# Mutating a three-helix minibinder against the von Hippel-Lindau protein

A leucine at the start of a target helix stood out in this site, because all three helices of the starting binder touched it. The target was the von Hippel-Lindau disease tumor suppressor from Entomobryomorpha, possibly a single domain of it, and the binder was an 86-residue miniprotein. Every structure and outcome here was computed, and no binding was measured.

Target sequence: MLKMPQSPPPPNIENDNKPSKASRRPSYIRFKNTTERKVDVIWINYDGVRVKYKTLQPKEFFDVTSFVSHPWIFRDSDNHTKLICSSREIFDCPEPVYVKVNDGVRATRKLVNISLPLYSLHDCAMQAIQKMMKDPDDVYALEIPSSLQKELYDRVRFAI

Starting binder: DSDDSLILILFKRFAKRFKGADKKTKKLLLYLSLKIKKIQKEYKKISPKDKDEKAKILAQYQKYAKKFEKFLKKFIKKRLKLKRKR

Modelled complex:
């Protein structure tokens, strides 16, 4: 069951956090996982809270009706590292493109290819070592500086 | 470059403790890290508008990054086995 953006919400009450803008215009999206990783497709709601819509297996896609300017992000399901689309970490749903058909116009569905960023060598190493660790305390068996042990421990423990 | 610090530290710290057994793996990891760094520099030079060339370089990067991951895991796994044997 796909959780769809609702009808226009009540007027946005401003505070210290700026939630996603309300929008009445639908945006038709296809999210495709072009990677070999499992990918969480995440909507950032009107309160700025992350809502996971789908976990895509390698090469899978799913279609969603969102709203113009609504933000979406993508995370590796296993290690929670960031993924990208079109070189950006945040996808903002665009205005739909309309094409003429026999009896009028039809909105097109936007294909959004989710891909791996060019991770730094540091991040590549951390991700590789993280995959080897089931117990965060095994990090301390690695004779590396304590600052790197702490970074790796946090990655293994919190999977962020 | 701060990207090199983890790899350099691993080679400096473990070089004295892994006498001989991991020499080929250390050499390969160094080679792969240098290739990855070179590819990263080339990627930064490519115009954002040239999507096809960026995709080609990114694919090359992913090939070497995958090899780097494989051999880094091998290097670390051996160290963990030595620790557990004690």
């Amino acid at each position: 069951m796909l959780k769809m953006p609702q009808s226009p919400p009540p007027p946005n009450i401003e505070n210290d956090n700026k939630p996603s803008k309300a929008s009445r215009r639908p945006s038709y999206i296809r999210f495709k996982n072009t990677t070999e990783r499992k990918v969480d497709v995440i909507w950032i709601n009107y309160d700025g809270v992350r809502v996971k819509y789908k976990t895509l297996q390698p090469k899978e896609f799913f279609d969603v009706t969102s709203f113009v300017s609504h933000p979406w992000i993508f995370r590796d399901s296993d290690n929670h590292t960031k993924l990208i689309c079109s070189s950006r970490e945040i996808f903002d749903c665009p205005e739909p493109v309309y094409v003429k058909v026999n009896d009028g116009v039809r909105a097109t569905r936007k294909l959004v290819n989710i891909s791996l960023p060019l991770y730094s060598l540091h991040d590549c190493a951390m991700q590789a070592i993280q995959k080897m660790m089931k117990d965060p305390d095994d990090v301390y068996a690695l004779e590396i500086p304590s600052s790197l042990q702490k970074e790796l421990y946090d990655r293994v423990r919190f999977a962020i | 470059d701060s990207d090199d610090s983890l790899i350099l530290i691993l080679f400096k710290r473990f070089a004295k403790r892994f006498k001989g057994a991991d020499k080929k793996t250390k050499k390969l990891l160094l080679y792969l890290s240098l290739k990855i760094k070179k590819i990263q520099k080339e990627y930064k030079k490519i115009s954002p508008k040239d999507k096809d060339e960026k995709a080609k370089i990114l694919a090359q990067y992913q090939k070497y990054a995958k090899k780097f991951e494989k051999f880094l895991k091998k290097f670390i796994k051996k160290r963990l086995k030595l620790k557990r044997k004690r």

That leucine, target Leu121, lay between a loop carrying Leu118 and Tyr119 and a mostly nonpolar helical face running through Ala125, Ala128 and Met132, with Lys131 alongside. Each mutant was built on and compared with the reference, the best design up to that point. Mutations always refer to the binder.

## 1. Tyr61→Ser

Tyr61→Ser, in helix 3, was predicted to be neutral. The tyrosine had packed on target Leu118 and hydrogen-bonded to the Tyr119 backbone, whereas serine only grazed Leu118. Binder Gln40 also lost its bond to Tyr119, but binder Gln62 gained one to the target's Leu116 backbone and Asp3 reached target His122, which may have compensated. The reference was kept.

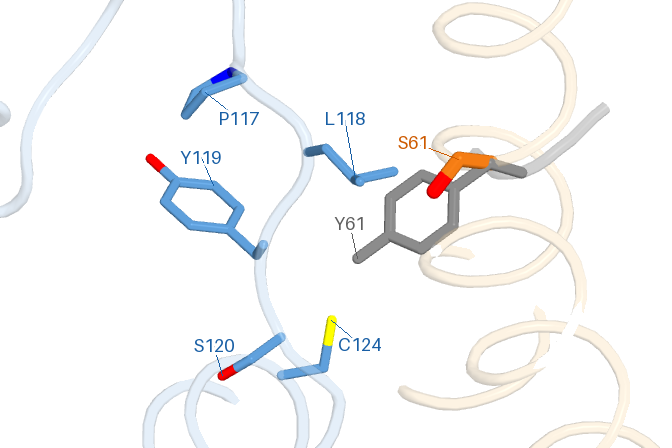
Tyr61→Ser near target Leu118 and Tyr119, with the old side chain in gray, the new one in orange and target residues in blue. The close-ups each come from a single predicted structure, whose polar contacts are dashed; only those that persist from model to model count as bonds in the text.

## 2. Leu6→Met, Lys73→Glu, Arg84→Lys

Together, Leu6→Met, Lys73→Glu and Arg84→Lys left the modelled interaction about unchanged and were not kept. In helix 1, residue 6 moved from target Ala125 and Met126 to His122 and Leu148. In helix 3, Glu73 replaced a like-charge approach to target Lys131 with a salt bridge, but binder Glu69 lost its own bridge to that lysine. Lys84 gave up the arginine's bridge to target Asp138. Gains and losses may have cancelled.

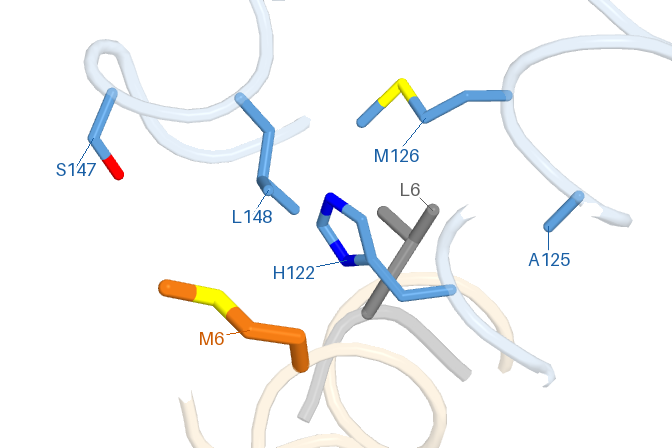
Leu6→Met with target His122, Ala125, Met126 and Leu148.

## 3. Ala65→Pro

The predicted effect of Ala65→Pro was strongly negative. Alanine had only brushed target Cys124, and the mutant could not be placed reliably on the target. Proline lacks the amide hydrogen that a helix needs, so it probably distorted helix 3 between the contact residues Tyr61 and Phe68.

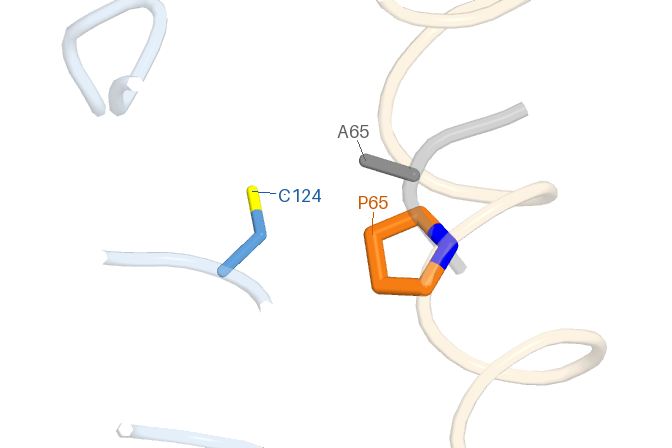
Ala65→Pro beside target Cys124.

## 4. Tyr61→Glu

Tyr61→Glu was predicted to be highly deleterious. Where tyrosine had engaged target Leu118 and the Tyr119 backbone, glutamate yielded no dependable complex. Since serine had been tolerated, losing the ring was an unlikely explanation. More plausibly, a carboxylate was costly next to a leucine and backbone carbonyls.

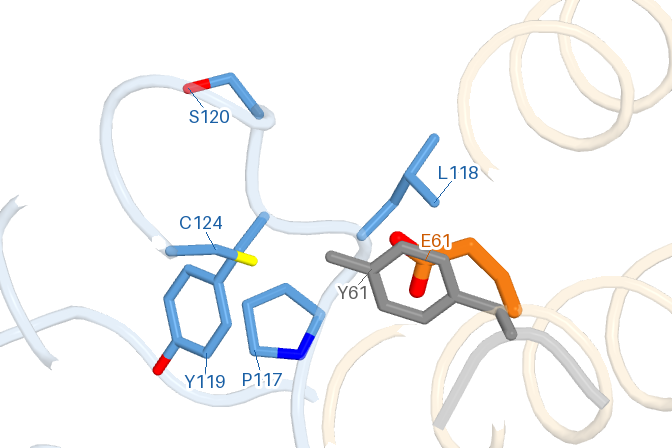
Tyr61→Glu beside the target segment from Pro117 to Ser120.

## 5. Leu80→Tyr

Leu80→Tyr was expected neither to help nor to hurt, and the reference stood. Late in helix 3, leucine had rested on target Met133, while tyrosine lay against Ala141 and Leu142. Binder Lys83 lost its contact with Ala141, and Arg79 its salt bridge to target Glu143. This edge apparently had room for a ring but offered no net reward.

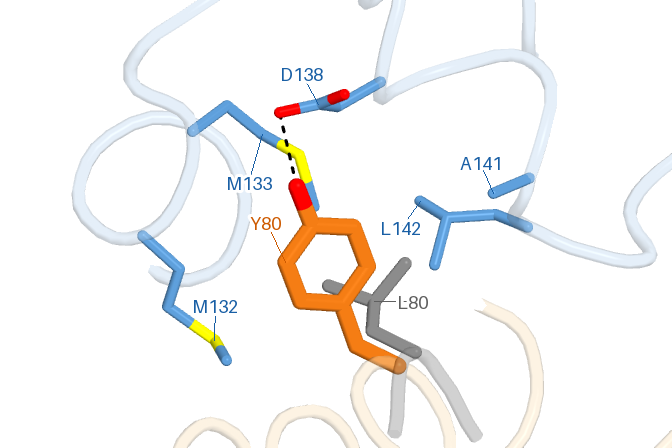
Leu80→Tyr among target Met133, Ala141 and Leu142.

## 6. Leu6→Glu, Lys37→Gln, Leu80→Glu

With Leu6→Glu, Lys37→Gln and Leu80→Glu, the modelled interaction became much weaker. No trustworthy binding geometry emerged. The leucines had covered target Ala125, Met126 and Met133, and Lys37 in helix 2 had leaned on target Leu121. Placing carboxylates on nonpolar surface was a likely cause, although no single mutation could be blamed.

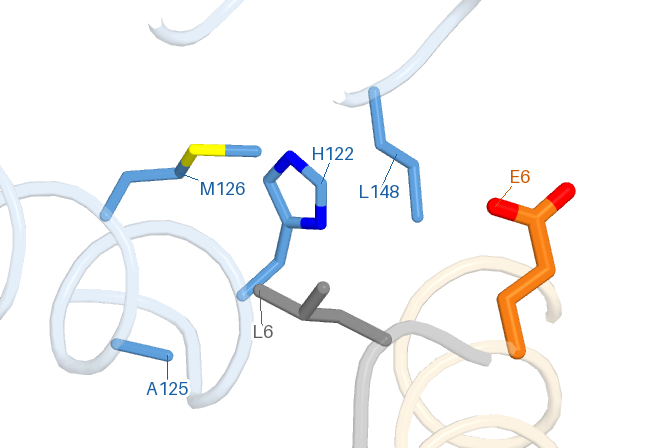
Leu6→Glu, laid onto the earlier design's pose, near target Ala125 and Met126.

## 7. Arg84→Val

Arg84→Val had a neutral predicted effect and was not adopted. The salt bridge to target Asp138 disappeared, and valine found no lasting partner. As with lysine in mutant 2, the loss seemed cheap, perhaps because an exposed ion pair near the chain end competes with water.

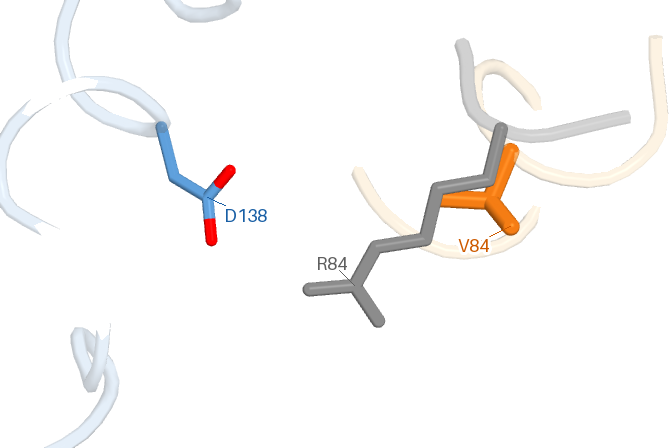
Arg84→Val and target Asp138.

## 8. Tyr43→Leu, Glu69→Arg, Arg79→Phe

The combination of Tyr43→Leu, Glu69→Arg and Arg79→Phe was expected to hurt badly. Its placement on the target was uncertain. Tyr43 in helix 2 had packed on target Leu118, while Glu69 and Arg79 had formed salt bridges with target Lys131 and Glu143. Arg69 would bring positive charge toward Lys131, already close to binder Lys73, which made it a plausible but unisolated cause.

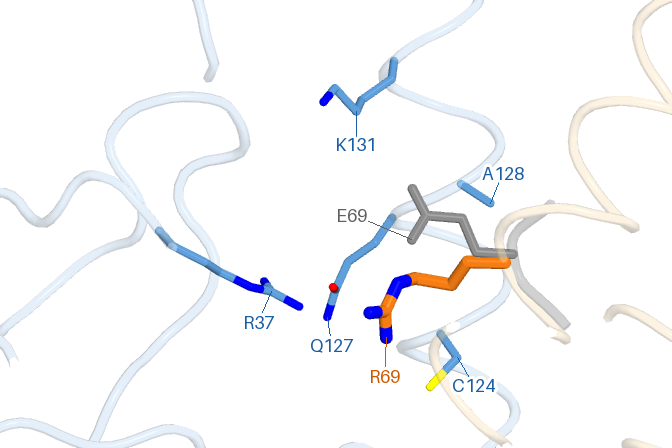
Glu69→Arg with target Arg37, Gln127, Ala128 and Lys131.

## 9. Ser33→Asn

Ser33→Asn made the modelled interaction far weaker. The serine, in helix 2, had sat against target Leu121, and with asparagine no convincing complex formed. The position probably had too little space for a larger side chain.

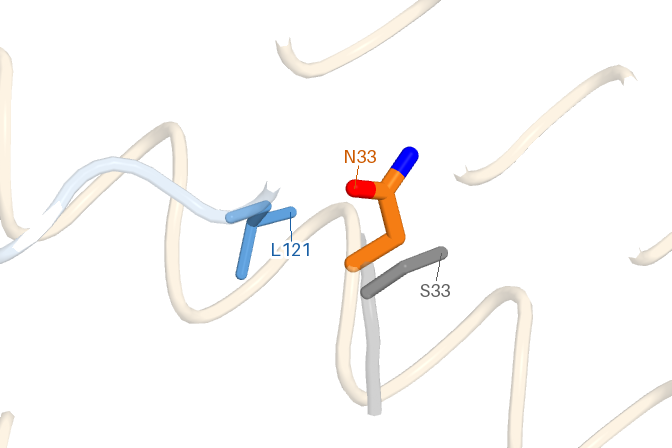
Ser33→Asn next to target Leu121.

## 10. Gln40→Thr

Gln40→Thr, in helix 2, was predicted to be beneficial, and this mutant became the reference. Threonine kept the packing on target Leu118 but dropped the glutamine's hydrogen bond to the Tyr119 backbone. Binder Asp3 gained contact with target His122, and Lys37 left Leu121. A compact side chain may have suited the loop, but the contacts did not clearly explain the gain.

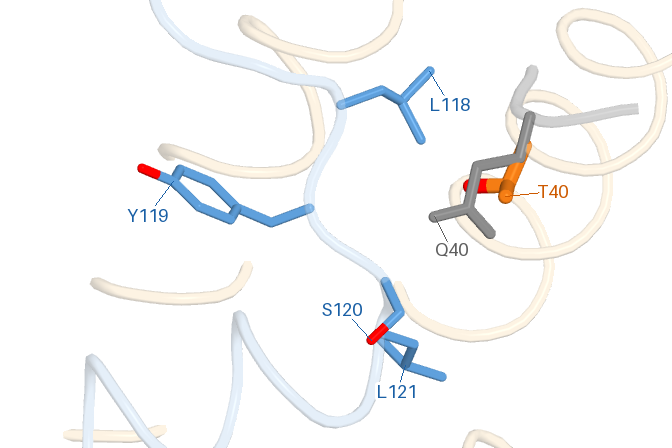
Gln40→Thr beside target Leu118, Tyr119 and Leu121.

## 11. Phe68→His

A large negative effect was predicted for Phe68→His. From helix 3, phenylalanine had spanned target Leu121, Cys124 and Ala125, and the histidine mutant had no reliable placement. The smaller, more polar ring probably covered this patch poorly and buried nitrogens that needed hydrogen-bond partners.

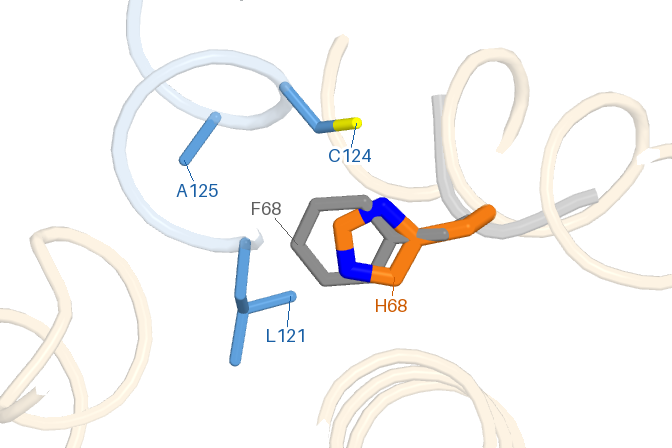
Phe68→His, laid onto the earlier design's pose, with target Leu121, Cys124 and Ala125.

## 12. Ile7→Met, Leu58→Lys, Arg79→Ile

Ile7→Met, Leu58→Lys and Arg79→Ile together strengthened the modelled interaction, and all were carried forward. Met7 in helix 1 touched target Leu121 as isoleucine had. Lys58 in helix 3 kept the packing on target Leu118 and added hydrogen bonds to Ser115 and the Leu116 backbone. Arg79 had no persistent contact in this reference, and isoleucine only skimmed target Ala141 and Leu142. Binder Thr40 slipped off Leu118, and Asp3 off His122.

Lysine's nonpolar stem and polar tip offered the most visible explanation, but its share was not isolated.

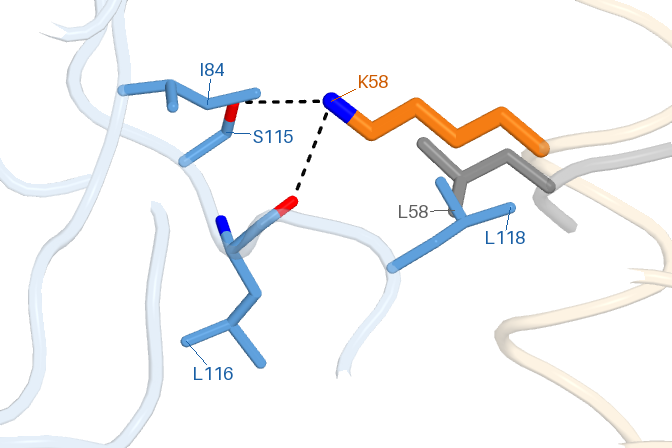
Leu58→Lys with target Ser115, Leu116 and Leu118.

## 13. Lys77→Arg

Lys77→Arg, in helix 3, was predicted to make no real difference, so lysine stayed. Both side chains made only glancing contact with target Met132, and the charge was conserved. In helix 1, binder Phe14 picked up target Glu143 and Ile144 while Ile9 left Ile144.

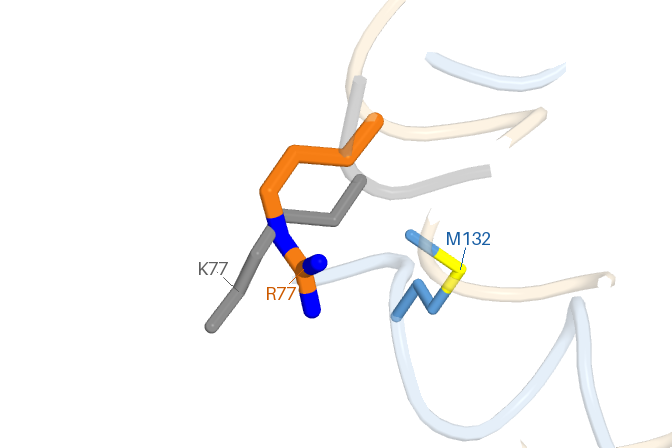
Lys77→Arg near target Met132.

## 14. Leu6→Val, Lys58→Ile, Ile76→Glu

Leu6→Val, Lys58→Ile and Ile76→Glu were jointly predicted to be severely deleterious. The model settled on no credible arrangement. Valine shortened a side chain that had reached target Ala125, Met126 and Ile144, and Ile58 could not make the lysine's hydrogen bonds. Glu76 put a charge where isoleucine had nestled among target Ile129, Met132 and Leu142. That looked the costliest chemically, but it was never tested alone.

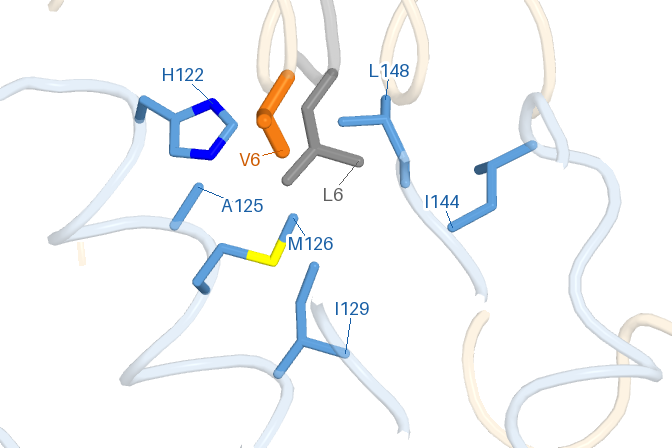
Leu6→Val with target Ala125, Met126, Ile129 and Ile144.

## 15. Ile9→Val, Ile36→Val, Tyr61→Trp

The set of Ile9→Val, Ile36→Val and Tyr61→Trp was expected to hurt, and was dropped. Val9 in helix 1 lost target Ile144 and Pro145, while Val36 in helix 2 still touched Leu121. Trp61 kept the packing on target Leu118 and Tyr119 and added Cys124, but lost the backbone hydrogen bond. Binder Glu69 also lost its bridge to target Lys131. Serine had lost that same hydrogen bond without a net penalty, so the ring's bulk or the shortened side chains may have mattered more.

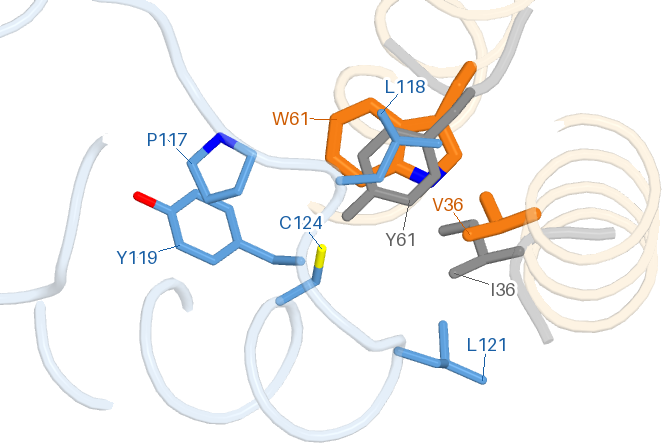
Tyr61→Trp and Ile36→Val with target Leu118, Tyr119, Leu121 and Cys124.

## 16. Lys73→Gln

For Lys73→Gln the predicted effect was positive, and the mutant became the reference. Lysine had packed on target Lys131 and Met132, holding like charges close together. Glutamine kept Met132, packed on Ala128 and hydrogen-bonded to its backbone. It probably relieved the repulsion while leaving binder Glu69 paired with Lys131. Glutamate here, in the neutral mutant 2, had instead taken over that pairing, though other mutations clouded the comparison.

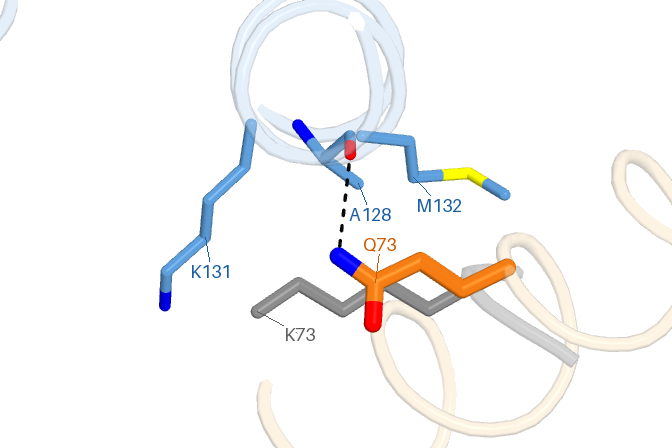
Lys73→Gln with target Ala128, Lys131 and Met132.

## 17. Ser33→Leu

Ser33→Leu was predicted to weaken the interaction greatly, and serine was retained. Despite its size, leucine made less contact with target Leu121 than serine had. Binder Lys37 lost Leu121, Leu6 lost target Ile144, and Lys58 lost its bond to target Ser115, while Leu80 gained target Met133 and Asp138. With asparagine also disfavored, bulk seemed the common problem, and here it may have shifted the whole binder.

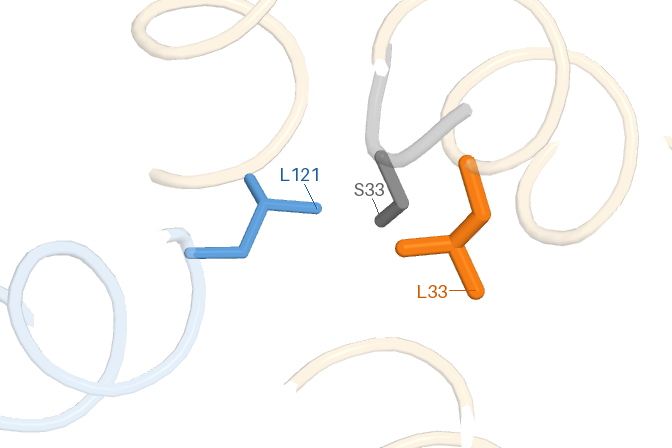
Ser33→Leu next to target Leu121.

## What the predictions favored

The best design was mutant 16, carrying Ile7→Met, Gln40→Thr, Leu58→Lys, Lys73→Gln and Arg79→Ile. It had a confidently modelled interface and was predicted to be far better than the start.

Final binder: DSDDSLMLILFKRFAKRFKGADKKTKKLLLYLSLKIKKITKEYKKISPKDKDEKAKIKAQYQKYAKKFEKFLQKFIKKILKLKRKR

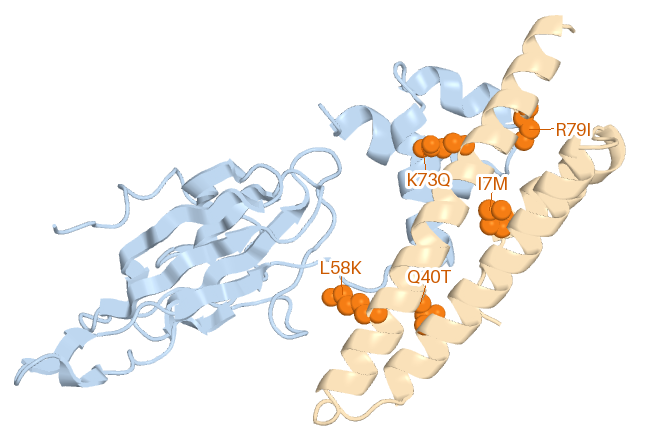
The final complex, with the target in pale blue, the binder in pale orange and side chains that differ from the start as orange spheres.

The predictions favored nonpolar cover for the target's helical face. Binder Phe68 lay on Leu121, Cys124 and Ala125, with Leu72 and Ile76 continuing toward Ile129, Met132 and Leu142, and Leu6 and Ile9 meeting the region around Ile144 and Pro145. Of these, only Phe68 was tested alone. Beside target Leu121, the small Ser33 was preferred, flanked by Ile36 and Lys37.

At the target's Leu118 loop, the favored design packed with Thr40 and Tyr43, and combined packing with hydrogen bonds through Lys58 and Tyr61, although serine was tolerated at 61. Near target Lys131, it paired an acidic Glu69 with a neutral Gln73. Binder positions 77, 80 and 84 accepted some substitutions without predicted gain.

The predictions argued against larger side chains at 33, proline at 65, histidine at 68 and glutamate at 61. Less certainly, since the evidence came from combined mutations, they also argued against acids on the nonpolar contacts at 6, 76 and 80, and against a positive charge at 69.